# Nanobody design against a SagB-type dehydrogenase

The target is a SagB-type dehydrogenase family enzyme from Actinomycetes, possibly a single domain of it. The site consists of beta strands bordered by a loop and helical segments.

Target sequence: MSRAKGTRIDLTSSLEDGAVARLVQRRRSIKSYRSVPVDVAQLTRLLSTTVGHGASRPYGSAHARYDIVVTVVAGAVDGLASGVYRYLPVEHALVSVESGDYRARLARATLDANWLAGCPVVLLLSADFGAANTAFVTQMSGRGERFCWFEAGLIAQNVYLWVTENALGTVFLGGIDSVQAQAVTQRLIPQGHTVLGLLPVGYPNDRSVSDTPGAQ

Starting nanobody (VHH): EVQLVESGGGLVQPGGSLRLSCAASGFTSSSFSSIHWVRRAPGKGEELVARIIPAFGTTYYADSVKGRFTISADISKNTAYLQMNSLRVEDTAVYYCARPPDNVIILGSGLNLLHWGQGTLVTVSS

Here is the predicted structure of the unmutated complex.
């Protein structure tokens, strides 16, 4: 393979000062939260902005399928009883799945995220890989599952940006591989779904420390 | 069995006030129980005007009515109210009292409601 080395083109560093650039530059992962509730109006705006509702959604989905289901584990949300809720984007509504505070049980099911028990709300992202793969079987085996992971990431980034704009915090947790974590999350999500990740949302405990790449 | 009956509509001049009532049978103190006021103006679709969750006292108002309308509930009488002040011509509509399915919490301006009353006409005209 005789390919000549390309000419180096140095890109001028230019700091964007638009809204998107400012949010992306401020975005950080928060693993320590204050014991302060969020309210149902904040939860409503979070879901509307990051997941969307009705026919129009704020992230891309192959063939407009939108396979990700969002489950809300509410522990300390003013105006909403503690419980596990399914978000229905078309209706812009929550449906009660379980009563009671599942945060401690969810936290114990993770490897090193005991602090989840103190977060006011946790979002679970899940998808039915079987249904997704069947929808794309004529293209390539496993393609639907791949798109589910892409969409989970798109939602997670929307959440990161929204909390940054609203003086809240989040982190996208994927470490739910243990048998115990699977057993707990399976009872909270729709039958046949796989959990793709968790997004706690709450007030950061300390904002004086810079979120430096590689620092934590 | 949920039944909803609205009353209090009528003709009023701009700047005036009306109070709508929604008598609800089957009204519960459940945290998911809510009462919604929805309006349909001539030539327009349905608009959620206000919502209350009586158990928490939590309310929602459309931007078009904030500061002018107040929703309230009297659980002992199984009745919800919509106090409409500073009425404008564009508030002219049929106003409906409605509820979602059990165990459903409508967020924001959602309109997936199951039980509807017959409606009461509000006309704002000089």
């Amino acid at each position: 393979m005789s390919r000549a080395k390309g000419t180096r083109i140095d890109l001028t560093s230019s700091l964007e000062d638009g809204a998107v650039a400012r949010l992306v530059q401020r975005r950080r992962s928060i693993k320590s939260y204050r014991s302060v509730p969020v309210d149902v109006a904040q939860l409503t705006r979070l879901l509307s902005t990051t997941v969307g509702h009705g026919a129009s959604r704020p992230y891309g989905s192959a063939h407009a399928r939108y396979d990700i289901v969002v489950t809300v584990v509410a522990g300390a949300v003013d105006g909403l009883a503690s419980g596990v809720y399914r978000y229905l984007p078309v209706e812009h509504a929550l449906v009660s799945v379980e009563s009671g505070d599942y945060r401690a049980r969810l936290a114990r099911a993770t490897l090193d995220a005991n602090w989840l028990a103190g977060c006011p709300v946790v979002l679970l992202l899940s998808a039915d890989f079987g249904a997704a793969n069947t929808a794309f079987v004529t293209q390539m085996s496993g393609r639907g599952e791949r798109f589910c992971w892409f969409e989970a990431g798109l939602i997670a980034q929307n959440v990161y940006l929204w909390v940054t704009e609203n003086a809240l915090g989040t982190v996208f947790l994927g470490g739910i591989d243990s048998v115990q974590a699977q057993a707990v999350t399976q009872r909270l999500i729709p039958q046949g779904h796989t959990v793709l990740g968790l997004l706690p949302v709450g007030y950061p405990n300390d904002r004086s420390v810079s979120d430096t790449p590689g620092a934590q | 069995e949920v039944q909803l009956v609205e009353s209090g509509g009528g003709l009023v001049q701009p700047g005036g006030s009306l109070r709508l009532s929604c008598a609800a049978s089957g009204f519960t103190s459940s945290s998911f129980s809510s009462i919604h006021w929805v309006r349909r103006a001539p030539g327009k679709g349905e608009e959620l005007v206000a919502r209350i969750i009586p158990a928490f006292g939590t309310t929602y108002y459309a931007d078009s009515v904030k500061g002018r309308f107040t929703i309230s509930a009297d659980i002992s009488k199984n009745t919800a109210y919509l106090q409409m002040n500073s009425l404008r011509v564009e508030d002219t509509a049929v106003y409906y009292c409605a509820r979602p399915p059990d165990n459903v919490i409508i967020l924001g301006s959602g309109l997936n409601l199951l039980h509807w009353g017959q409606g009461t006409l509000v006309t704002v005209s000089s």

All structures and binding effects here come from computation rather than experiment. Numbering runs sequentially along each chain, without an antibody scheme. Every change is in one of the binder's complementarity-determining regions (CDRs). The starting design, which has no reliably modelled position on the target, is the first running best.

## 1. Thr58 to Val, Val104 to Tyr, Leu107 to Arg

Thr58 lies in CDR2 and the other two in CDR3, all without assignable contacts. Together the changes are predicted to be deleterious. The variant adds bulk and charge to CDR3, but its placement is too uncertain to reveal a cause.

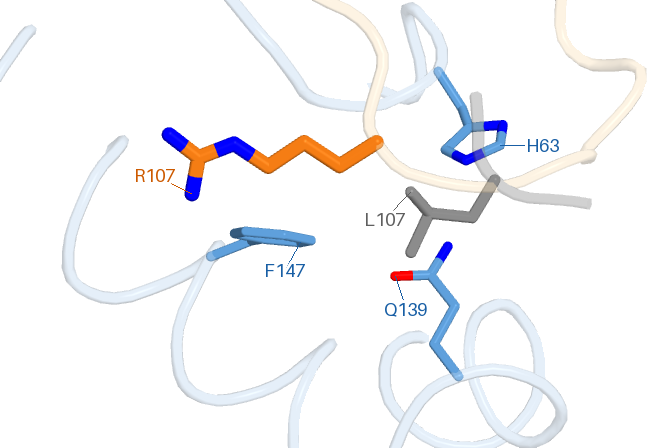
Leu107 to Arg, with the old binder laid onto the new pose, showing the old side chain in gray, the new in orange and target His63, Gln139 and Phe147 in blue. The close-ups each come from a single predicted structure, whose polar contacts are dashed; the description keeps to bonds found in a majority of the models.

## 2. Ala55 to Ser

This change adds a hydroxyl to a CDR2 residue with no known partner. It is predicted to be neutral and is not kept. The binding mode stays unresolved.

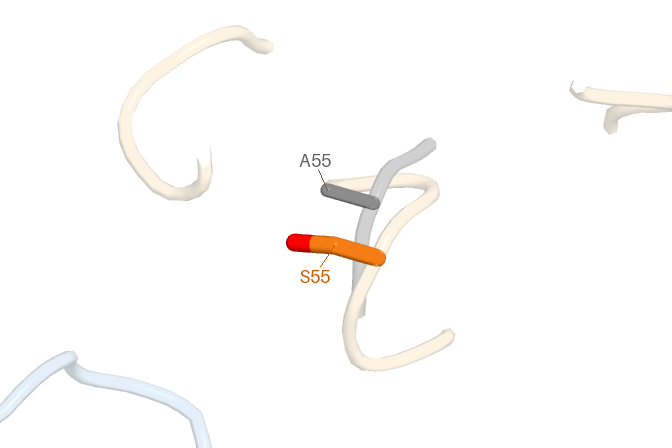
Ala55 to Ser, with no target residue near enough to draw.

## 3. Ser31 to Asp, Leu107 to Gln

CDR1 gains an acid and CDR3 an amide, at positions with no established contacts. Predicted binding is weaker. Losing a hydrophobic side chain may matter, but there is no dependable structure to confirm it.

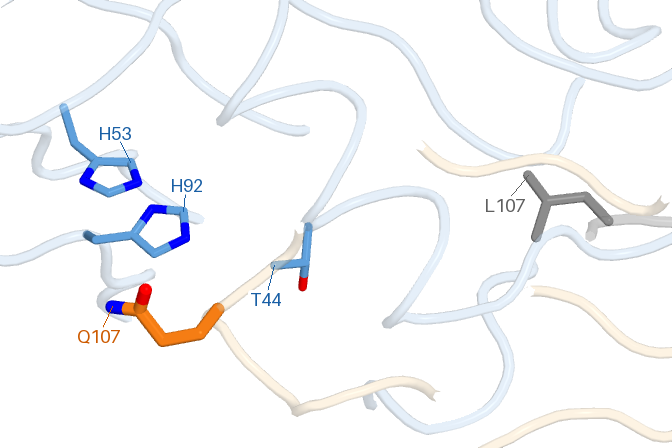
Leu107 to Gln, overlaid in the new pose, near target Thr44, His53 and His92.

## 4. Asn103 to Leu, Leu107 to Phe, Asn112 to Asp

All three residues sit in CDR3, their partners unknown. The variant is expected to be a weaker binder. Its position remains uncertain, and the three effects cannot be separated.

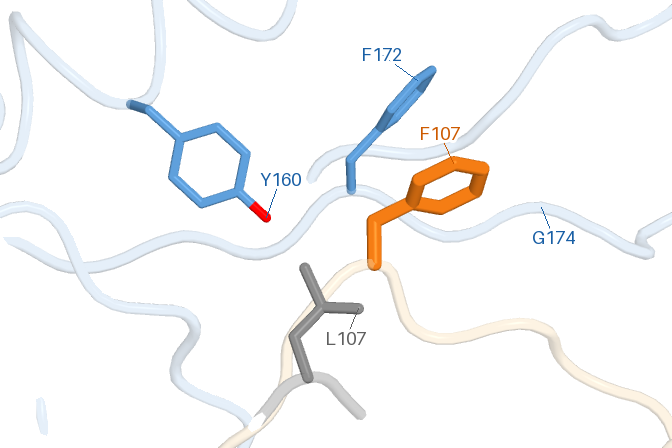
Leu107 to Phe, overlaid in the new pose, near target Tyr160, Phe172 and Gly174.

## 5. Leu107 to Ile

Leu107, with no defined contacts, is exchanged for its isomer. The change is predicted to be deleterious. No reliable pose emerges, but since size and hydrophobicity hardly differ, side-chain shape probably matters here.

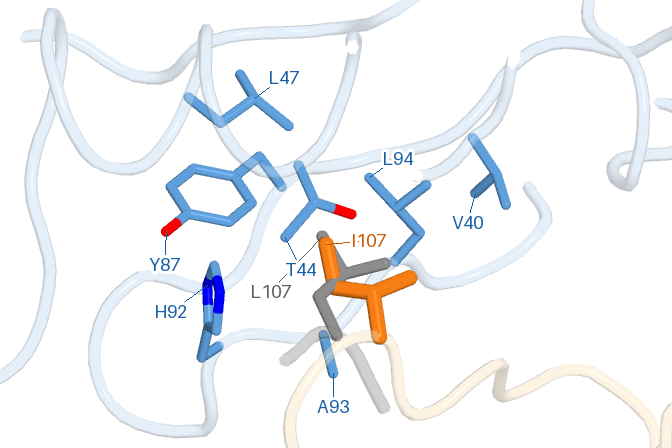
Leu107 to Ile among target Val40, Thr44, Leu47, Tyr87, His92, Ala93 and Leu94.

## 6. Asn103 to Gly, Val104 to Asn

Neither of these CDR3 neighbours has an identifiable partner. With both replaced, predicted binding is weaker. Added flexibility or lost hydrophobic surface could be responsible, though the complex is too uncertain to tell.

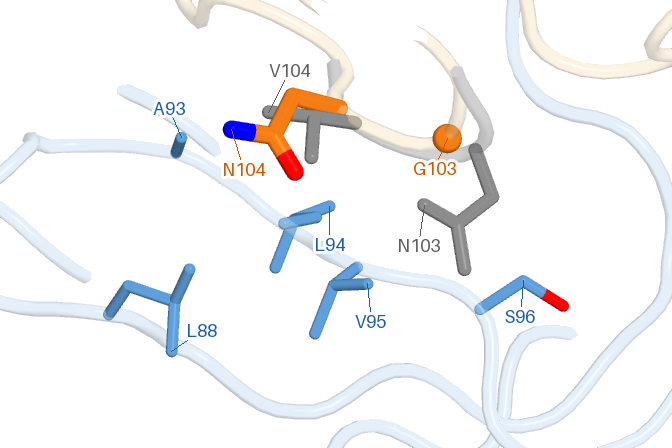
Asn103 to Gly and Val104 to Asn beside target Leu88, Ala93, Leu94, Val95 and Ser96.

## 7. Leu107 to Arg, Gly108 to Ser

This pair adds a charge and removes a glycine in CDR3, where contacts are undefined. A weaker binder is expected. Placement is again unreliable, although the result fits a preference for leucine at 107.

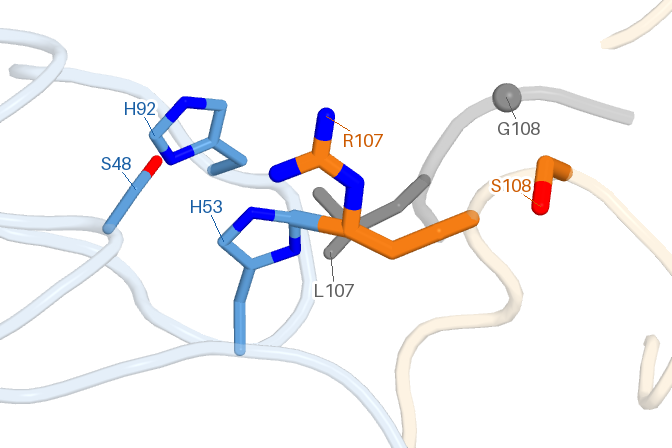
Leu107 to Arg and Gly108 to Ser, overlaid in the new pose, near target Ser48, His53 and His92.

## 8. Ser31 to Gly, Phe56 to Leu, Ile105 to Asp

One residue changes in each CDR, none with known contacts. The combination is predicted to be deleterious. Removing an aromatic ring or charging a hydrophobic position might be costly, but no trustworthy contacts explain the result.

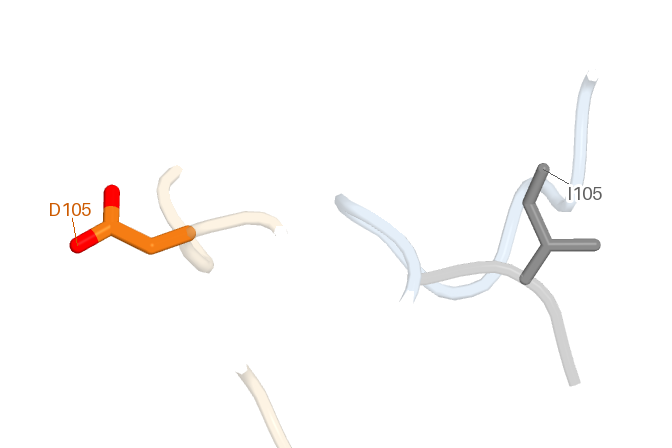
Ile105 to Asp, overlaid in the new pose, with no target residue near enough to draw.

## 9. Gly110 to Ser

Gly110 in CDR3 has no assignable partner. Serine here is predicted to be beneficial, and the variant becomes the running best. The binder now has a credible pose, with Ser110 grazing target Glu91. So light a contact suggests that serine may act mainly by restricting the loop's conformations.

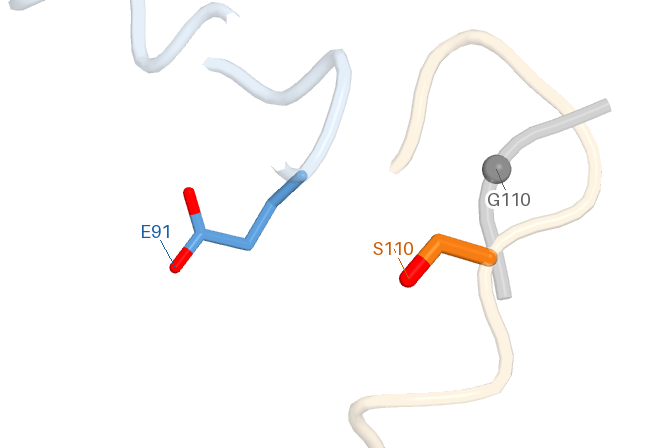
Gly110 to Ser beside target Glu91.

## 10. Ala55 to Ser, Val104 to Ile

In the running best, Ala55 makes no lasting contact, while Val104 brushes target Ala93, Leu94 and Val95. The modelled interface deteriorates, so the pair is dropped. The binder loses its well-defined placement, leaving no new contacts to explain why.

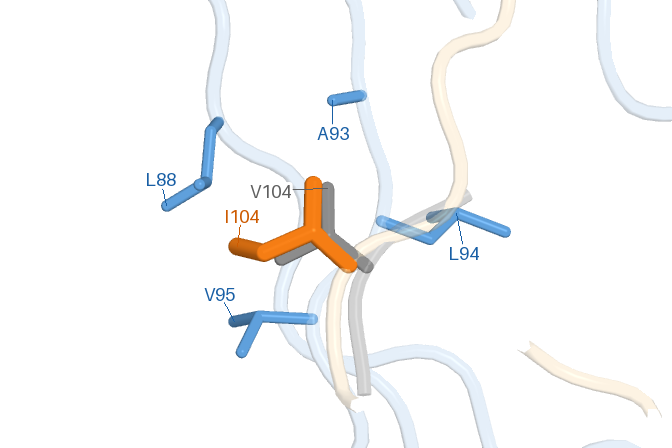
Val104 to Ile beside target Leu88, Ala93, Leu94 and Val95.

## 11. Asn112 to Ala, Leu113 to Phe

Near the end of CDR3, Asn112 only skims target Glu91, and Leu113 has no consistent partner. Predicted binding is far stronger, and both changes join Ser110 in the running best.

Ala112 rests against target Glu91, and Phe113 lies against target Leu88, Glu91 and Ala93. Binder Ser110 also gains a hydrogen bond to the Glu91 backbone. The smaller alanine plausibly lets the loop approach while the aromatic ring covers surface that leucine missed, but neither change is tested alone.

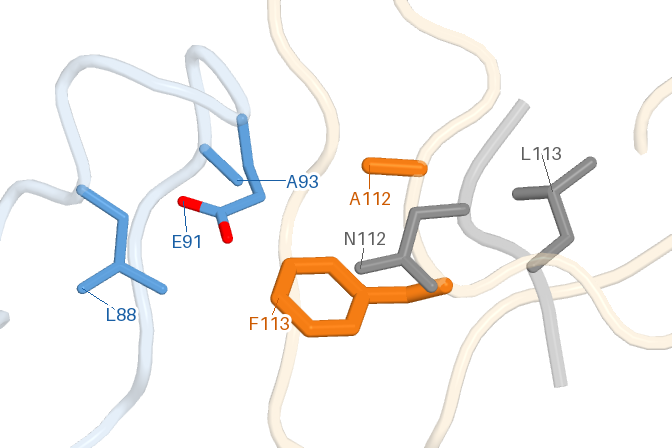
Asn112 to Ala and Leu113 to Phe with target Leu88, Glu91 and Ala93.

## 12. Ser29 to Phe, Ala55 to Ser, Val104 to Ile

Ser29 in CDR1 and Ala55 in CDR2 lack persistent contacts, and Val104 lightly meets target Ala93, Leu94 and Val95. This variant is expected to be a stronger binder, and all three changes carry forward.

Ile104 now presses against target Val95, and binder Ile105 gains packing with target Leu94. Phe29 and Ser55 find no stable partner. Closer hydrophobic contact along the strand is a possible reason. However, two of these changes are predicted to be deleterious as a pair in variant 10, so the difference presumably comes from Phe29 or from the Ala112 and Phe113 background.

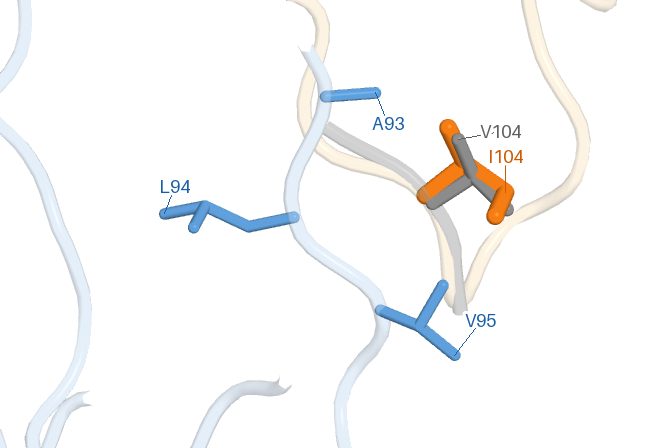
Val104 to Ile beside target Ala93, Leu94 and Val95.

## 13. Ser31 to Arg

Ser31 in CDR1 does not consistently reach the target. Predicted binding is essentially unchanged with arginine, and serine stays. The longer side chain just reaches target Ala81, which offers no charge to pair with, so the contact probably adds little.

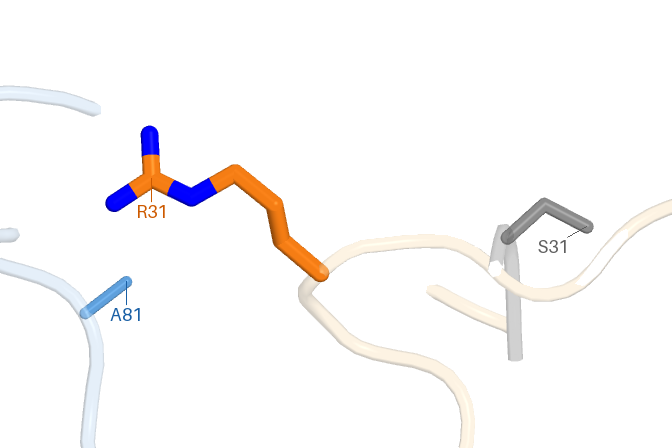
Ser31 to Arg, overlaid in the new pose, near target Ala81.

## 14. Leu107 to Phe

Leu107 nestles against target Tyr87, His92, Ala93 and Leu94, and its backbone hydrogen-bonds to that of His92. With phenylalanine the modelled interface deteriorates, and leucine is retained.

Phe107 keeps the backbone bond and the packing with target His92 and Leu94, but trades Tyr87 and Ala93 for the helix residues Val40 and Thr44. Binder Ser110 gains packing with target Glu91. Meanwhile, binder Phe56 and Ile105 lose their packing with target Leu80, and Ile105 also with Leu94. The larger ring seems to fit only at the expense of other hydrophobic contacts.

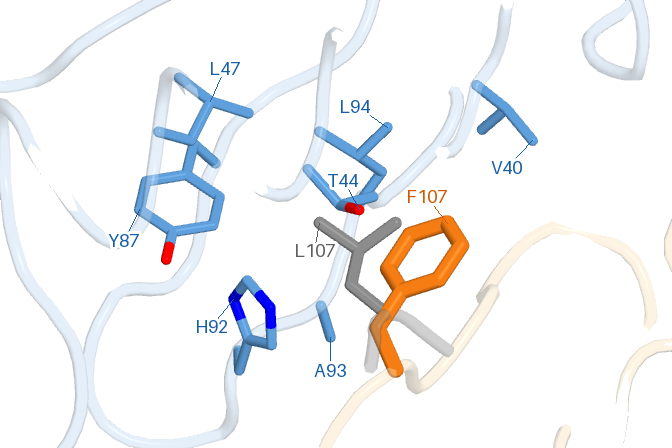
Leu107 to Phe among target Val40, Thr44, Leu47, Tyr87, His92, Ala93 and Leu94.

## 15. Ile53 to Arg

Ile53 in CDR2 makes glancing contact with Gly79 in the target loop. The change is predicted to be beneficial and is kept.

Arg53 hydrogen-bonds to the Gly79 backbone, which an isoleucine side chain cannot do. Binder Ser110 exchanges its hydrogen bond to target Glu91 for packing, and binder Ile105 loses packing with target Leu80 and Leu94. The new bond may outweigh these losses by anchoring CDR2.

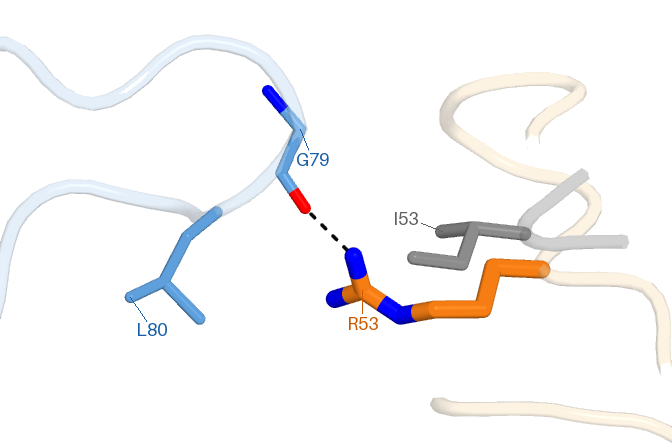
Ile53 to Arg beside target Gly79 and Leu80.

## The overall best design

Variant 15 is the overall best and is expected to be a far stronger binder than the start, with a confidently modelled interface. It carries Ser29 to Phe, Ile53 to Arg, Ala55 to Ser, Val104 to Ile, Gly110 to Ser, Asn112 to Ala and Leu113 to Phe.

Final sequence: EVQLVESGGGLVQPGGSLRLSCAASGFTFSSFSSIHWVRRAPGKGEELVARIRPSFGTTYYADSVKGRFTISADISKNTAYLQMNSLRVEDTAVYYCARPPDNIIILGSSLAFLHWGQGTLVTVSS

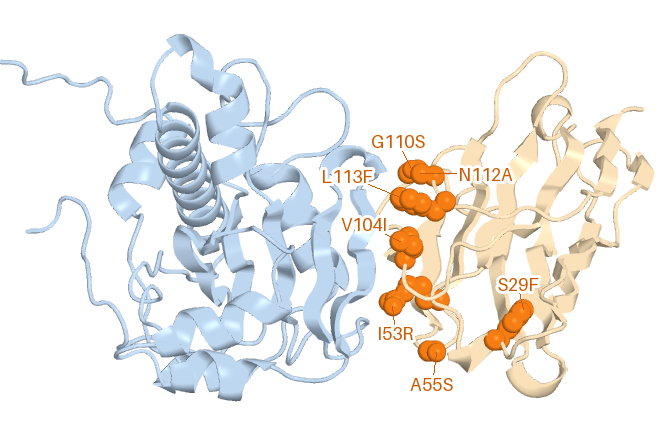
The final complex, with the target pale blue, the binder pale orange and side chains that differ from the start as orange spheres.

## What this target wants from a binder

The predictions favor a CDR3 that pairs with the target strand, backbone to backbone: binder Asn103 with target Ser96, Ile105 with Leu94, and Leu107 with His92. Aliphatic side chains support this pairing, with binder Ile104 against target Val95, Ile105 against Tyr85, and Leu107 among Tyr87, His92, Ala93 and Leu94.

Around target Leu88 and Glu91, they favor serine at binder position 110 and the combination of a small residue at 112 with an aromatic one at 113. At the target loop, they favor a long hydrogen-bond donor at binder position 53, while binder Phe56 covers target Gly79, Leu80 and Ala81. Binder positions 29, 31 and 55 contribute little direct contact.

The predictions argue most consistently against replacing Leu107. Isoleucine and phenylalanine are each predicted to be deleterious alone, as are the combinations containing arginine or glutamine. Polar or charged residues at 104 and 105 also look unfavorable, although that evidence comes only from variants with several changes and uncertain poses.